The target is an HMA2 domain-containing protein from Anaerobiospirillum, possibly a single domain of it.

Target sequence: MSLLKSLIPAKTKANYIVSQVEVASLIPGRLRVICKALKTDADLRRQVEEQLQSVGAISSYKINDITGSVLIHYETEKVSKDKFLTELLLLAHEKLHKARA

Starting nanobody, numbered sequentially along the chain: QVQLQESGGGSVQPGGSLTLSCAASGYTSSFFAMGWFRQAPGKENEGVAAISADGGKTTYADSVKGRFTISRDNAKDTVYLRMNSLKPEDTAIYYCASGFSPTLSSDDWYYWGQGTQVTVSS

This is the structural model for those sequences.
């Protein structure tokens, strides 16, 4: 079973995802990550799209399968309604801040 | 780990003023919305004021509008609550918090300080 399936707790999913990506940028309402596996793994691309589409707070996303870039726009006022997105953003922020230290 | 530390609490007479500060560490200052909450003994946590990450949006509880002002200095990673015309009803422990949007619902906030006591009495 993929780690992106709904049976896995939101915090566990977010932690795994952040461990697998480079956080390229993060500002309020916009997150960009790089996942090189997306360049060659069509099944992973499909799974990522399913997860992103299930998150009501995400207003749009774009996956670039040439570069592995995922650009996510989200509504800051809705983040608290989705535990996965909440944990993802907290962990991504920690990772980006740690990389800049 | 994001860490928040409040300061500036104390005792004042009714009608007095205090300014609370919240120093933040462990994060990029322009990412989080910031807020002030308070809790009096035996009462539920109450949102007081909140400010968006860029400072462009503020929200106040009706009980403090016109008396309290929230502000932030992102270069110093610091958030302020200027409290004027203080009343005995403002007596509480005041907590600084960070989250994603400037709401007054405590469930929307993720990092919390330890609190600073404000006491308003004659």
């Amino acid at each position: 079973m993929s780690l992106l399936k709904s049976l896995i707790p939101a915090k566990t999913k977010a932690n795994y995802i952040v461990s697998q990506v480079e956080v390229a940028s993060l500002i309020p309402g916009r997150l960009r990550v790089i996942c090189k596996a997306l360049k060659t793994d069509a099944d992973l691309r499909r799974q990522v799209e399913e997860q992103l589409q299930s998150v009501g707070a995400i207003s749009s996303y774009k996956i670039n399968d040439i570069t592995g870039s995922v650009l996510i726009h989200y509504e800051t006022e809705k983040v608290s309604k989705d535990k996965f997105l909440t944990e993802l953003l907290l962990l991504a922020h920690e990772k980006l801040h740690k990389a800049r230290a | 780990q994001v860490q928040l530390q409040e300061s500036g609490g104390g005792s004042v007479q009714p009608g007095g003023s205090l300014t609370l500060s919240c120093a933040a560490s462990g994060y990029t200052s322009s990412f989080f919305a910031m807020g002030w909450f308070r809790q009096a003994p035996g009462k539920e946590n109450e949102g007081v004021a909140a400010i968006s990450a860029d400072g462009g949006k503020t929200t106040y509880a009706d009980s403090v509008k016109g008396r309290f002002t929230i502000s932030r200095d992102n270069a110093k990673d610091t958030v302020y609550l200027r409290m004027n015309s203080l009343k005995p009803e403002d007596t509480a422990i005041y907590y600084c918090a960070s989250g994603f949007s400037p709401t007054l619902s405590s469930d929307d906030w993720y990092y919390w300080g330890q609190g600073t006591q404000v006491t308003v009495s004659s």

All structures and binding effects described here are computed predictions rather than measurements.

With serine in place of both Phe32 and Asp108 in the binder, predicted binding drops sharply. In the starting design, our first baseline, Phe32 in CDR1 rests against the target's Leu90 and His93, while Asp108 in CDR3 hydrogen-bonds to its Ser80. The variant has no reliable pose, plausibly because serine cannot cover the surface the ring did.

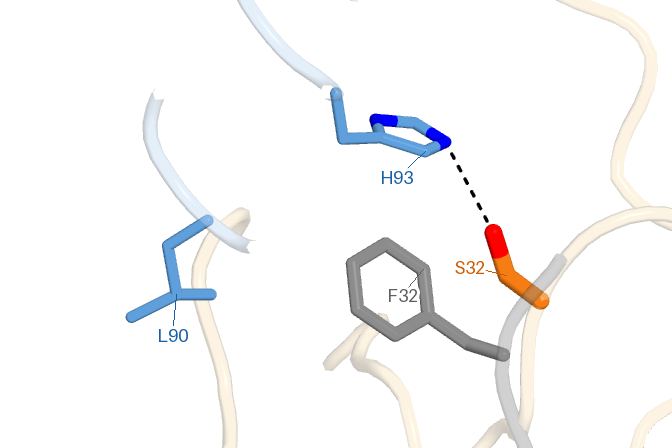
Serine in place of Phe32 near Leu90 and His93, with the old side chain gray, the new one orange and the target's residues blue. The close-ups each come from a single predicted structure, whose polar contacts are dashed; the discussion ignores those that don't recur across predictions.

Predicted binding with arginine in place of Gly26 and isoleucine in place of Phe31 is worse than the baseline's. Gly26 only grazes the target's His93 and His97, but Phe31 lies against its Leu26, Ile27, Pro28 and His93. No dependable pose emerges. Isoleucine is hydrophobic but may lack the reach to span that patch.

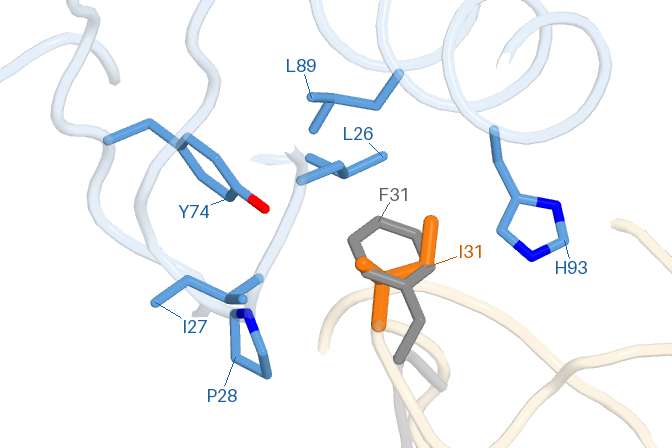
Isoleucine in place of Phe31, with the target's Leu26, Ile27, Pro28 and His93.

Putting asparagine in place of Gly26 and phenylalanine in place of both Tyr27 and Asp108 impairs predicted binding. Position 27 keeps the kind of ring that met the target's His93, while the side chain at 108 can no longer hydrogen-bond to its Ser80. The pose is uncertain, and the cause with it.

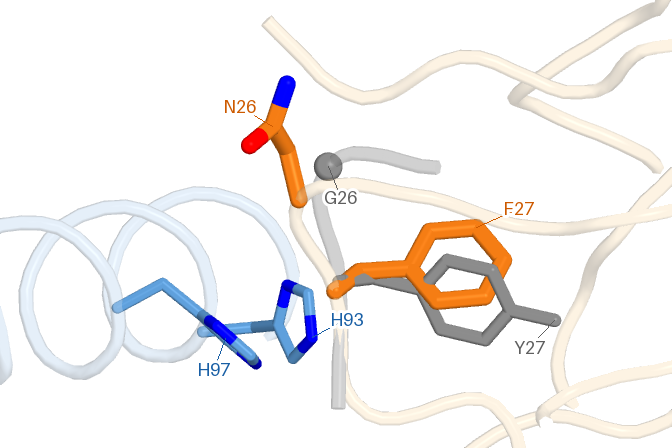
Phenylalanine in place of Tyr27 and asparagine in place of Gly26, near the target's His93 and His97.

The variant with aspartate in place of Phe31 and asparagine in place of Asp108 is predicted to be a much weaker binder. It finds no convincing pose. A charge facing the target's Leu26, Ile27 and Pro28 is the likelier problem, since those side chains offer nothing to replace the water it would shed.

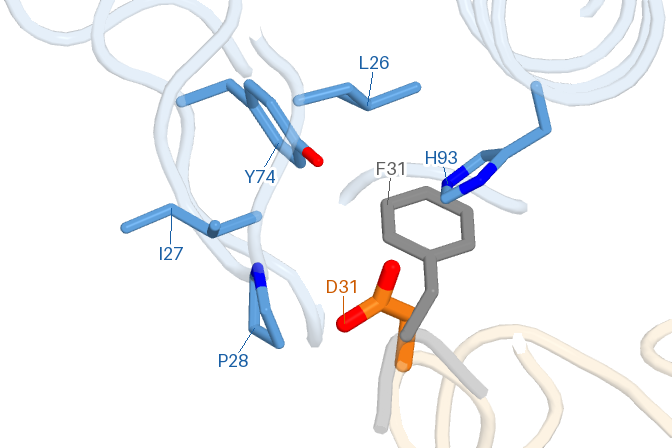
Aspartate in place of Phe31, with the target's Leu26, Ile27, Pro28 and His93.

With glycine in place of both Ser30 and Asp108, the modelled complex is likely tighter. Position 30 still skims the target's Pro28, and position 108 trades its hydrogen bond with the target's Ser80 for a faint contact, so that bond appears dispensable. The contacts don't explain the gain, though glycine may let either loop settle more comfortably. This variant becomes the baseline.

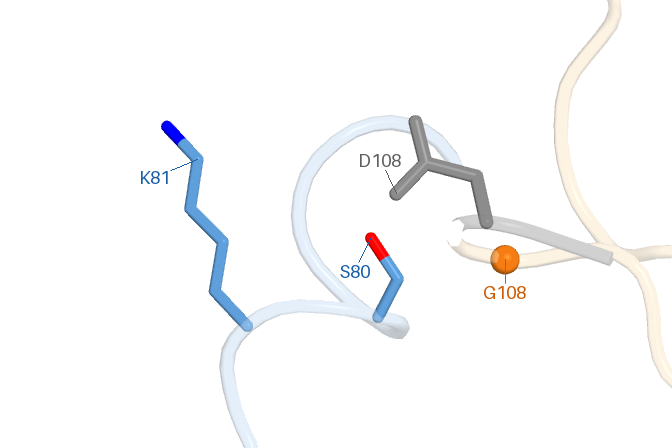
Glycine in place of Asp108, near the target's Ser80 and Lys81.

My read on isoleucine in place of Gly30 and asparagine in place of Tyr110 is a large loss in predicted affinity. Tyr110 in CDR3 covers the target's Thr86 and Leu90, a poor job for a short, polar amide. Isoleucine also adds bulk near the target's Pro28, and with no trustworthy pose either mutation could be responsible.

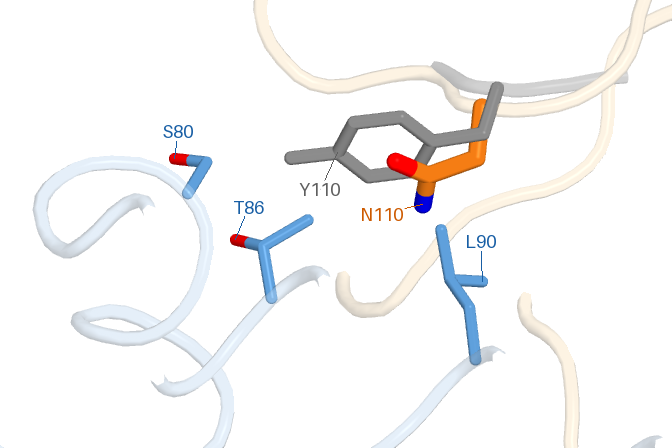
Asparagine in place of Tyr110, with the target's Ser80, Thr86 and Leu90.

If the binder takes aspartate in place of Tyr27, isoleucine in place of Phe31 and phenylalanine in place of Tyr110, predicted binding falls steeply. In this baseline, Tyr27 leans on the target's His97 and makes a backbone hydrogen bond to its His93. The variant removes that ring and the one facing the target's Leu26 to Pro28, and cannot be placed reliably.

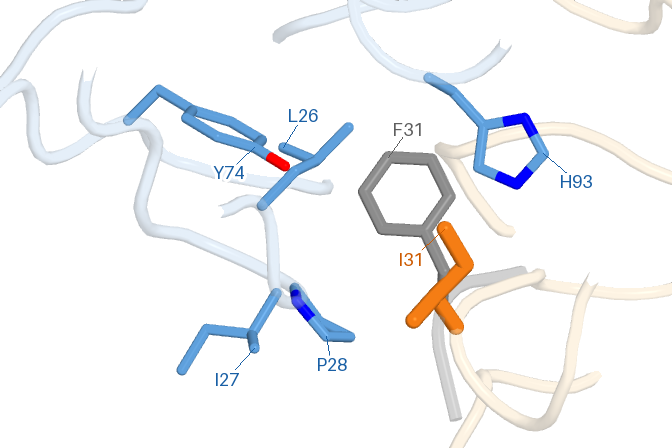
Isoleucine in place of Phe31, beside the target's Leu26, Ile27, Pro28 and His93.

Predicted binding with just isoleucine in place of Phe31 and phenylalanine in place of Tyr110 is far below the baseline's. The pose is again unresolved, so the previous loss does not require the aspartate. Both replacements are hydrophobic, suggesting that shape at 31, the hydroxyl at 110, or both matter too.

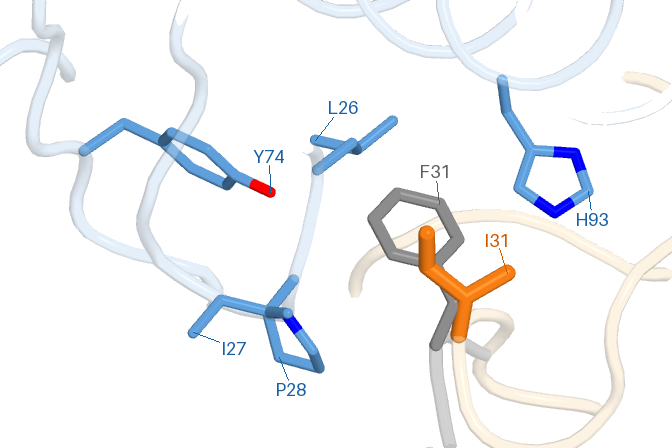
Isoleucine in place of Phe31, with the target's Leu26 to Pro28, Tyr74 and His93.

Combining arginine in place of Gly30, serine in place of Ala53 and lysine in place of Ser101 severely impairs predicted binding. Gly30 and CDR2's Ala53 brush the target's Pro28, while Ser101 in CDR3 sits against its Glu77. Lysine could in principle pair with that glutamate, but no credible pose supports this. The long, charged side chains may simply not fit.

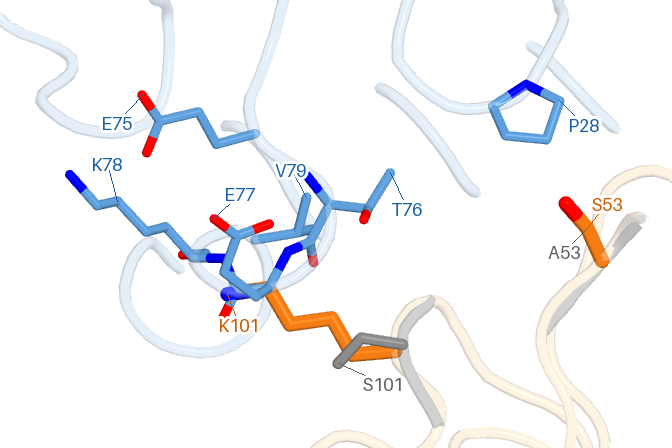
Lysine in place of Ser101 and serine in place of Ala53, overlaid on the baseline pose near the target's Pro28, Thr76 and Glu77.

The variant with serine in place of Gly108 and phenylalanine in place of Tyr110 is expected to bind far more weakly. Ser108 gains a hydrogen bond to the target's Ser80, and Phe110 still covers its Thr86 and Leu90, so the contacts don't account for the loss. Either glycine's flexibility or tyrosine's hydroxyl may be missed.

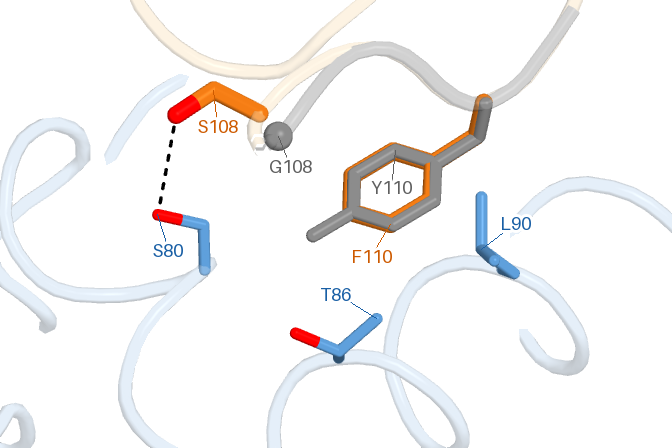
Phenylalanine in place of Tyr110 and serine in place of Gly108, with the target's Ser80, Thr86 and Leu90.

The modelled complex with arginine in place of Thr28, serine in place of Ala53 and aspartate in place of Gly108 is likely looser. Where Thr28 only grazed the target's His93, Arg28 makes a backbone hydrogen bond to it and reaches the target's Leu96. It also approaches the target's Arg100, and repulsion may outweigh those gains. Ser53 stays marginal, while Asp108 presses against the target's Ser80 and gives up a glycine that may be helping.

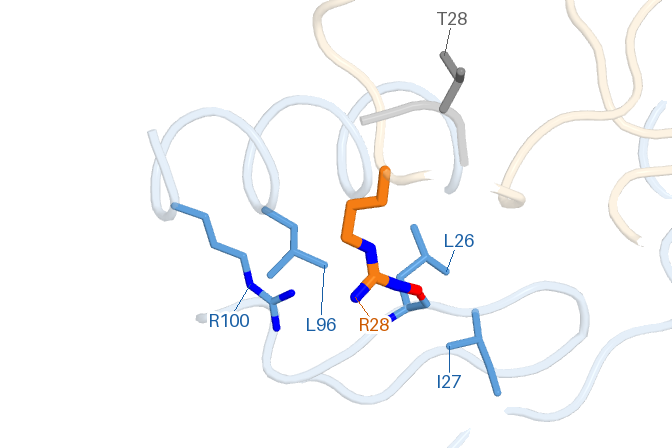
Arginine in place of Thr28 near the target's Leu96 and Arg100, with the old binder overlaid on the new pose.

I read tryptophan in place of Gly30, valine in place of Phe100 and isoleucine in place of Ser101 as a major loss in predicted affinity. Phe100 in CDR3 fills a hydrophobic patch formed by the target's Val79, Leu89 and Leu90. Valine is probably too short for it, and the other mutations may crowd the interface, but no firm pose settles the matter.

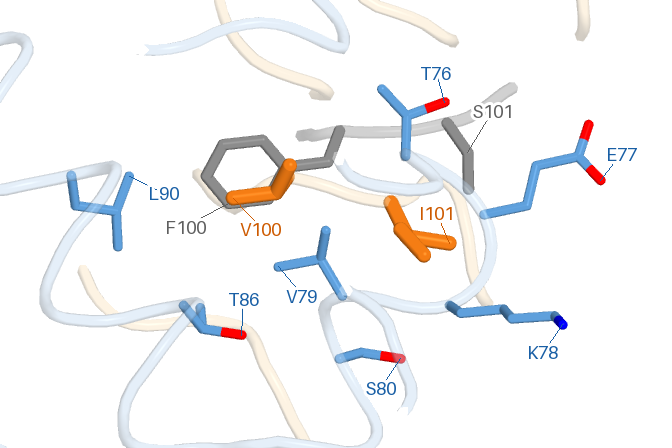
Valine in place of Phe100 and isoleucine in place of Ser101, with the target's Glu77, Val79 and Leu90.

With glutamine in place of Phe32, histidine in place of Phe100 and leucine in place of Tyr111, predicted binding goes down sharply. All the original rings touch the target's Leu90, and Tyr111 also hydrogen-bonds to its Glu94. The variant has no well-defined pose, consistent with stripping much of the nonpolar cover from that leucine.

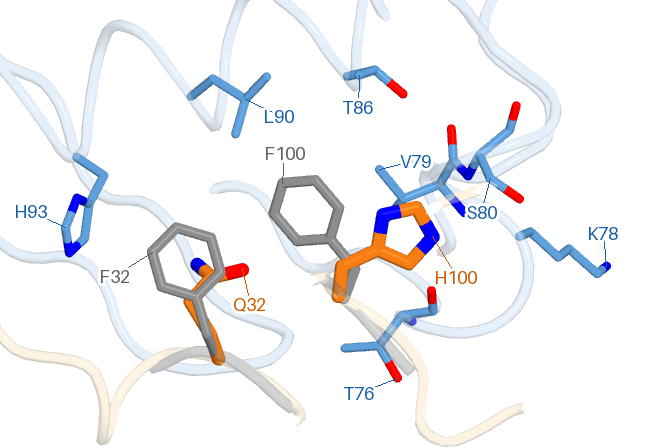
Histidine in place of Phe100 and glutamine in place of Phe32, overlaid on the baseline pose near the target's Val79, Leu90 and His93.

Predicted binding with phenylalanine in place of Ser29, serine in place of Ala53 and alanine in place of Ser101 is far better than the baseline's. Ala101 keeps the contact with the target's Glu77 and adds its Thr76, suggesting that a small nonpolar group fits snugly here. Ser53 still just skims the target's Pro28. Position 29 has no consistent target contact before or after, but Phe29 may reshape CDR1, since the neighboring Thr28 now rests on the target's His93 and hydrogen-bonds to its His97. No mutation can be credited alone, and all three carry into the new baseline.

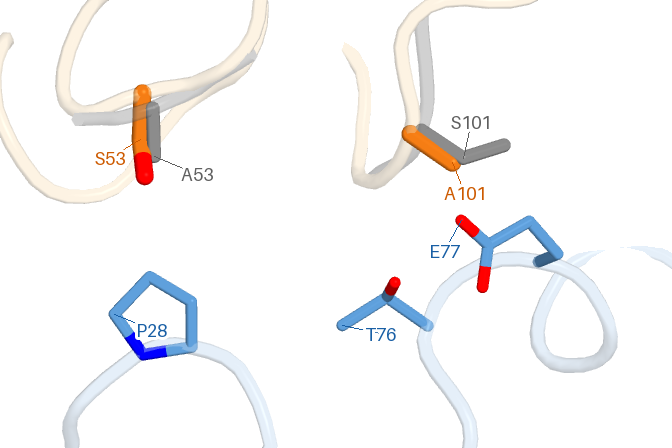
Alanine in place of Ser101 and serine in place of Ala53, with the target's Pro28, Thr76 and Glu77.

Pairing tyrosine in place of Phe31 with histidine in place of Phe100 greatly impairs predicted binding. The binder adopts a different pose. Tyr31 leaves the target's Leu26 to Pro28 for its Glu94 and His97, with a backbone hydrogen bond to its His93. The binder's His100 abandons the target's Val79, Leu89 and Leu90 for its Pro28. More polar rings seem less able to hold these hydrophobic patches.

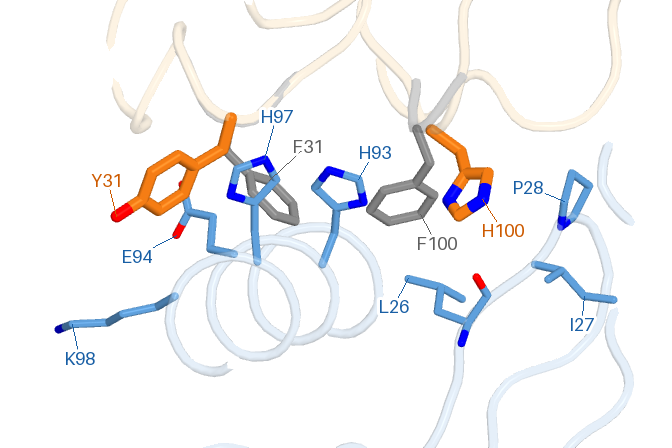
Tyrosine in place of Phe31 and histidine in place of Phe100 near the target's Pro28, His93, Glu94 and His97, with the old binder overlaid on the new pose.

The variant with leucine in place of Phe100 and isoleucine in place of Asp107 is a weaker binder in the predictions. Leu100 keeps the target's Leu89 and Leu90 but misses its Val79. Ile107 gives up a salt bridge to the target's Lys81 and only brushes its Ser80. The binder's Thr28 and Tyr111 also lose their packing against the target's His93 and Leu90, respectively.

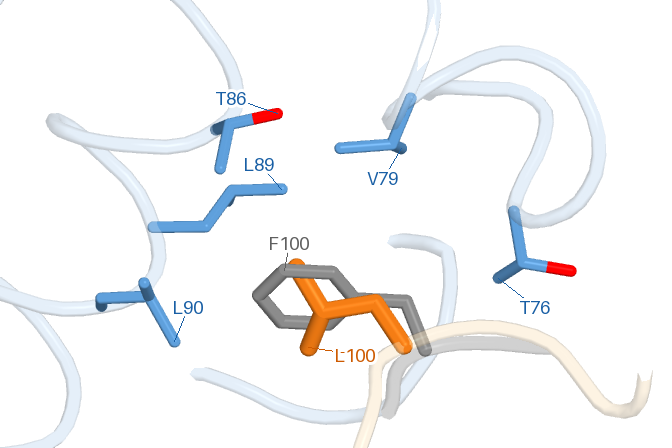
Leucine in place of Phe100, with the target's Val79, Leu89 and Leu90.

With isoleucine in place of Thr28 and leucine in place of Phe100, the modelled complex is likely looser. Ile28 keeps the backbone bond to the target's His93 and spreads across its His93, Leu96 and His97. Threonine's hydrogen bond to His97 disappears, though the binder's Gly26 backbone gains one. Again Leu100 misses the target's Val79 and Tyr111 loses its Leu90 contact, which suggests that the ring at 100 also helps seat CDR3.

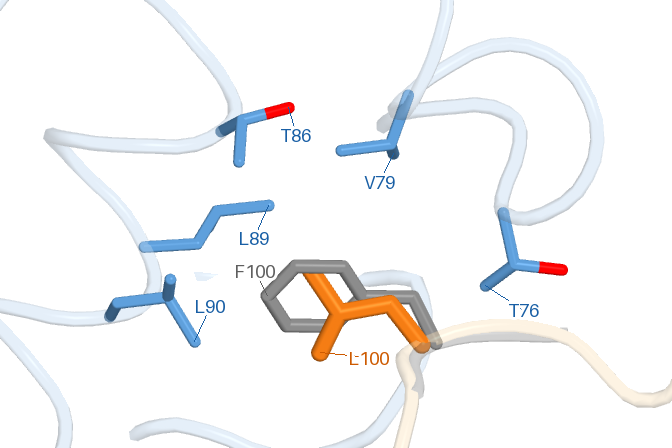
Leucine in place of Phe100, among the target's Thr76, Val79, Thr86, Leu89 and Leu90.

The best design overall carries Phe29, Gly30, Ser53, Ala101 and Gly108. It is predicted to bind far better than the starting nanobody, with moderate confidence in its interface.

Final sequence: QVQLQESGGGSVQPGGSLTLSCAASGYTFGFFAMGWFRQAPGKENEGVAAISSDGGKTTYADSVKGRFTISRDNAKDTVYLRMNSLKPEDTAIYYCASGFAPTLSSDGWYYWGQGTQVTVSS

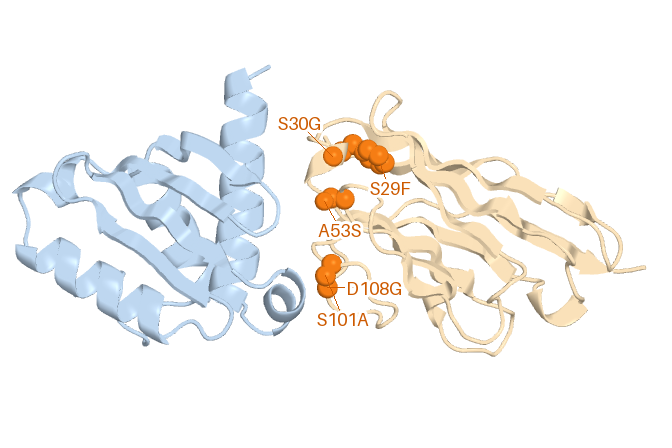
The whole final complex, with the target pale blue, the binder pale orange and side chains that differ from the start shown as orange spheres.

For this target, the predictions favor aromatic cover on two hydrophobic patches: the binder's Phe31 on Leu26 to Pro28, and its Phe100 on Val79, Leu89 and Leu90. The binder's Tyr110 and Tyr111 add to the cover on the target's Leu90, and Tyr110 hydrogen-bonds to its Thr86. Around the target's His93, they favor the binder's Tyr27, Phe32 and Thr28, whose hydroxyl can reach the target's His97. At the edges, they favor the binder's Asp107 opposite the target's Lys81, a small residue such as alanine at 101, and glycine at 30 and 108, alongside Phe29 and Ser53.

They disfavor smaller or more polar replacements at binder positions 31 and 100, removing the Tyr110 hydroxyl, bulk at 30 or 101, and a positive charge near the target's Arg100. Every variant combines mutations, so each of these preferences is an inference.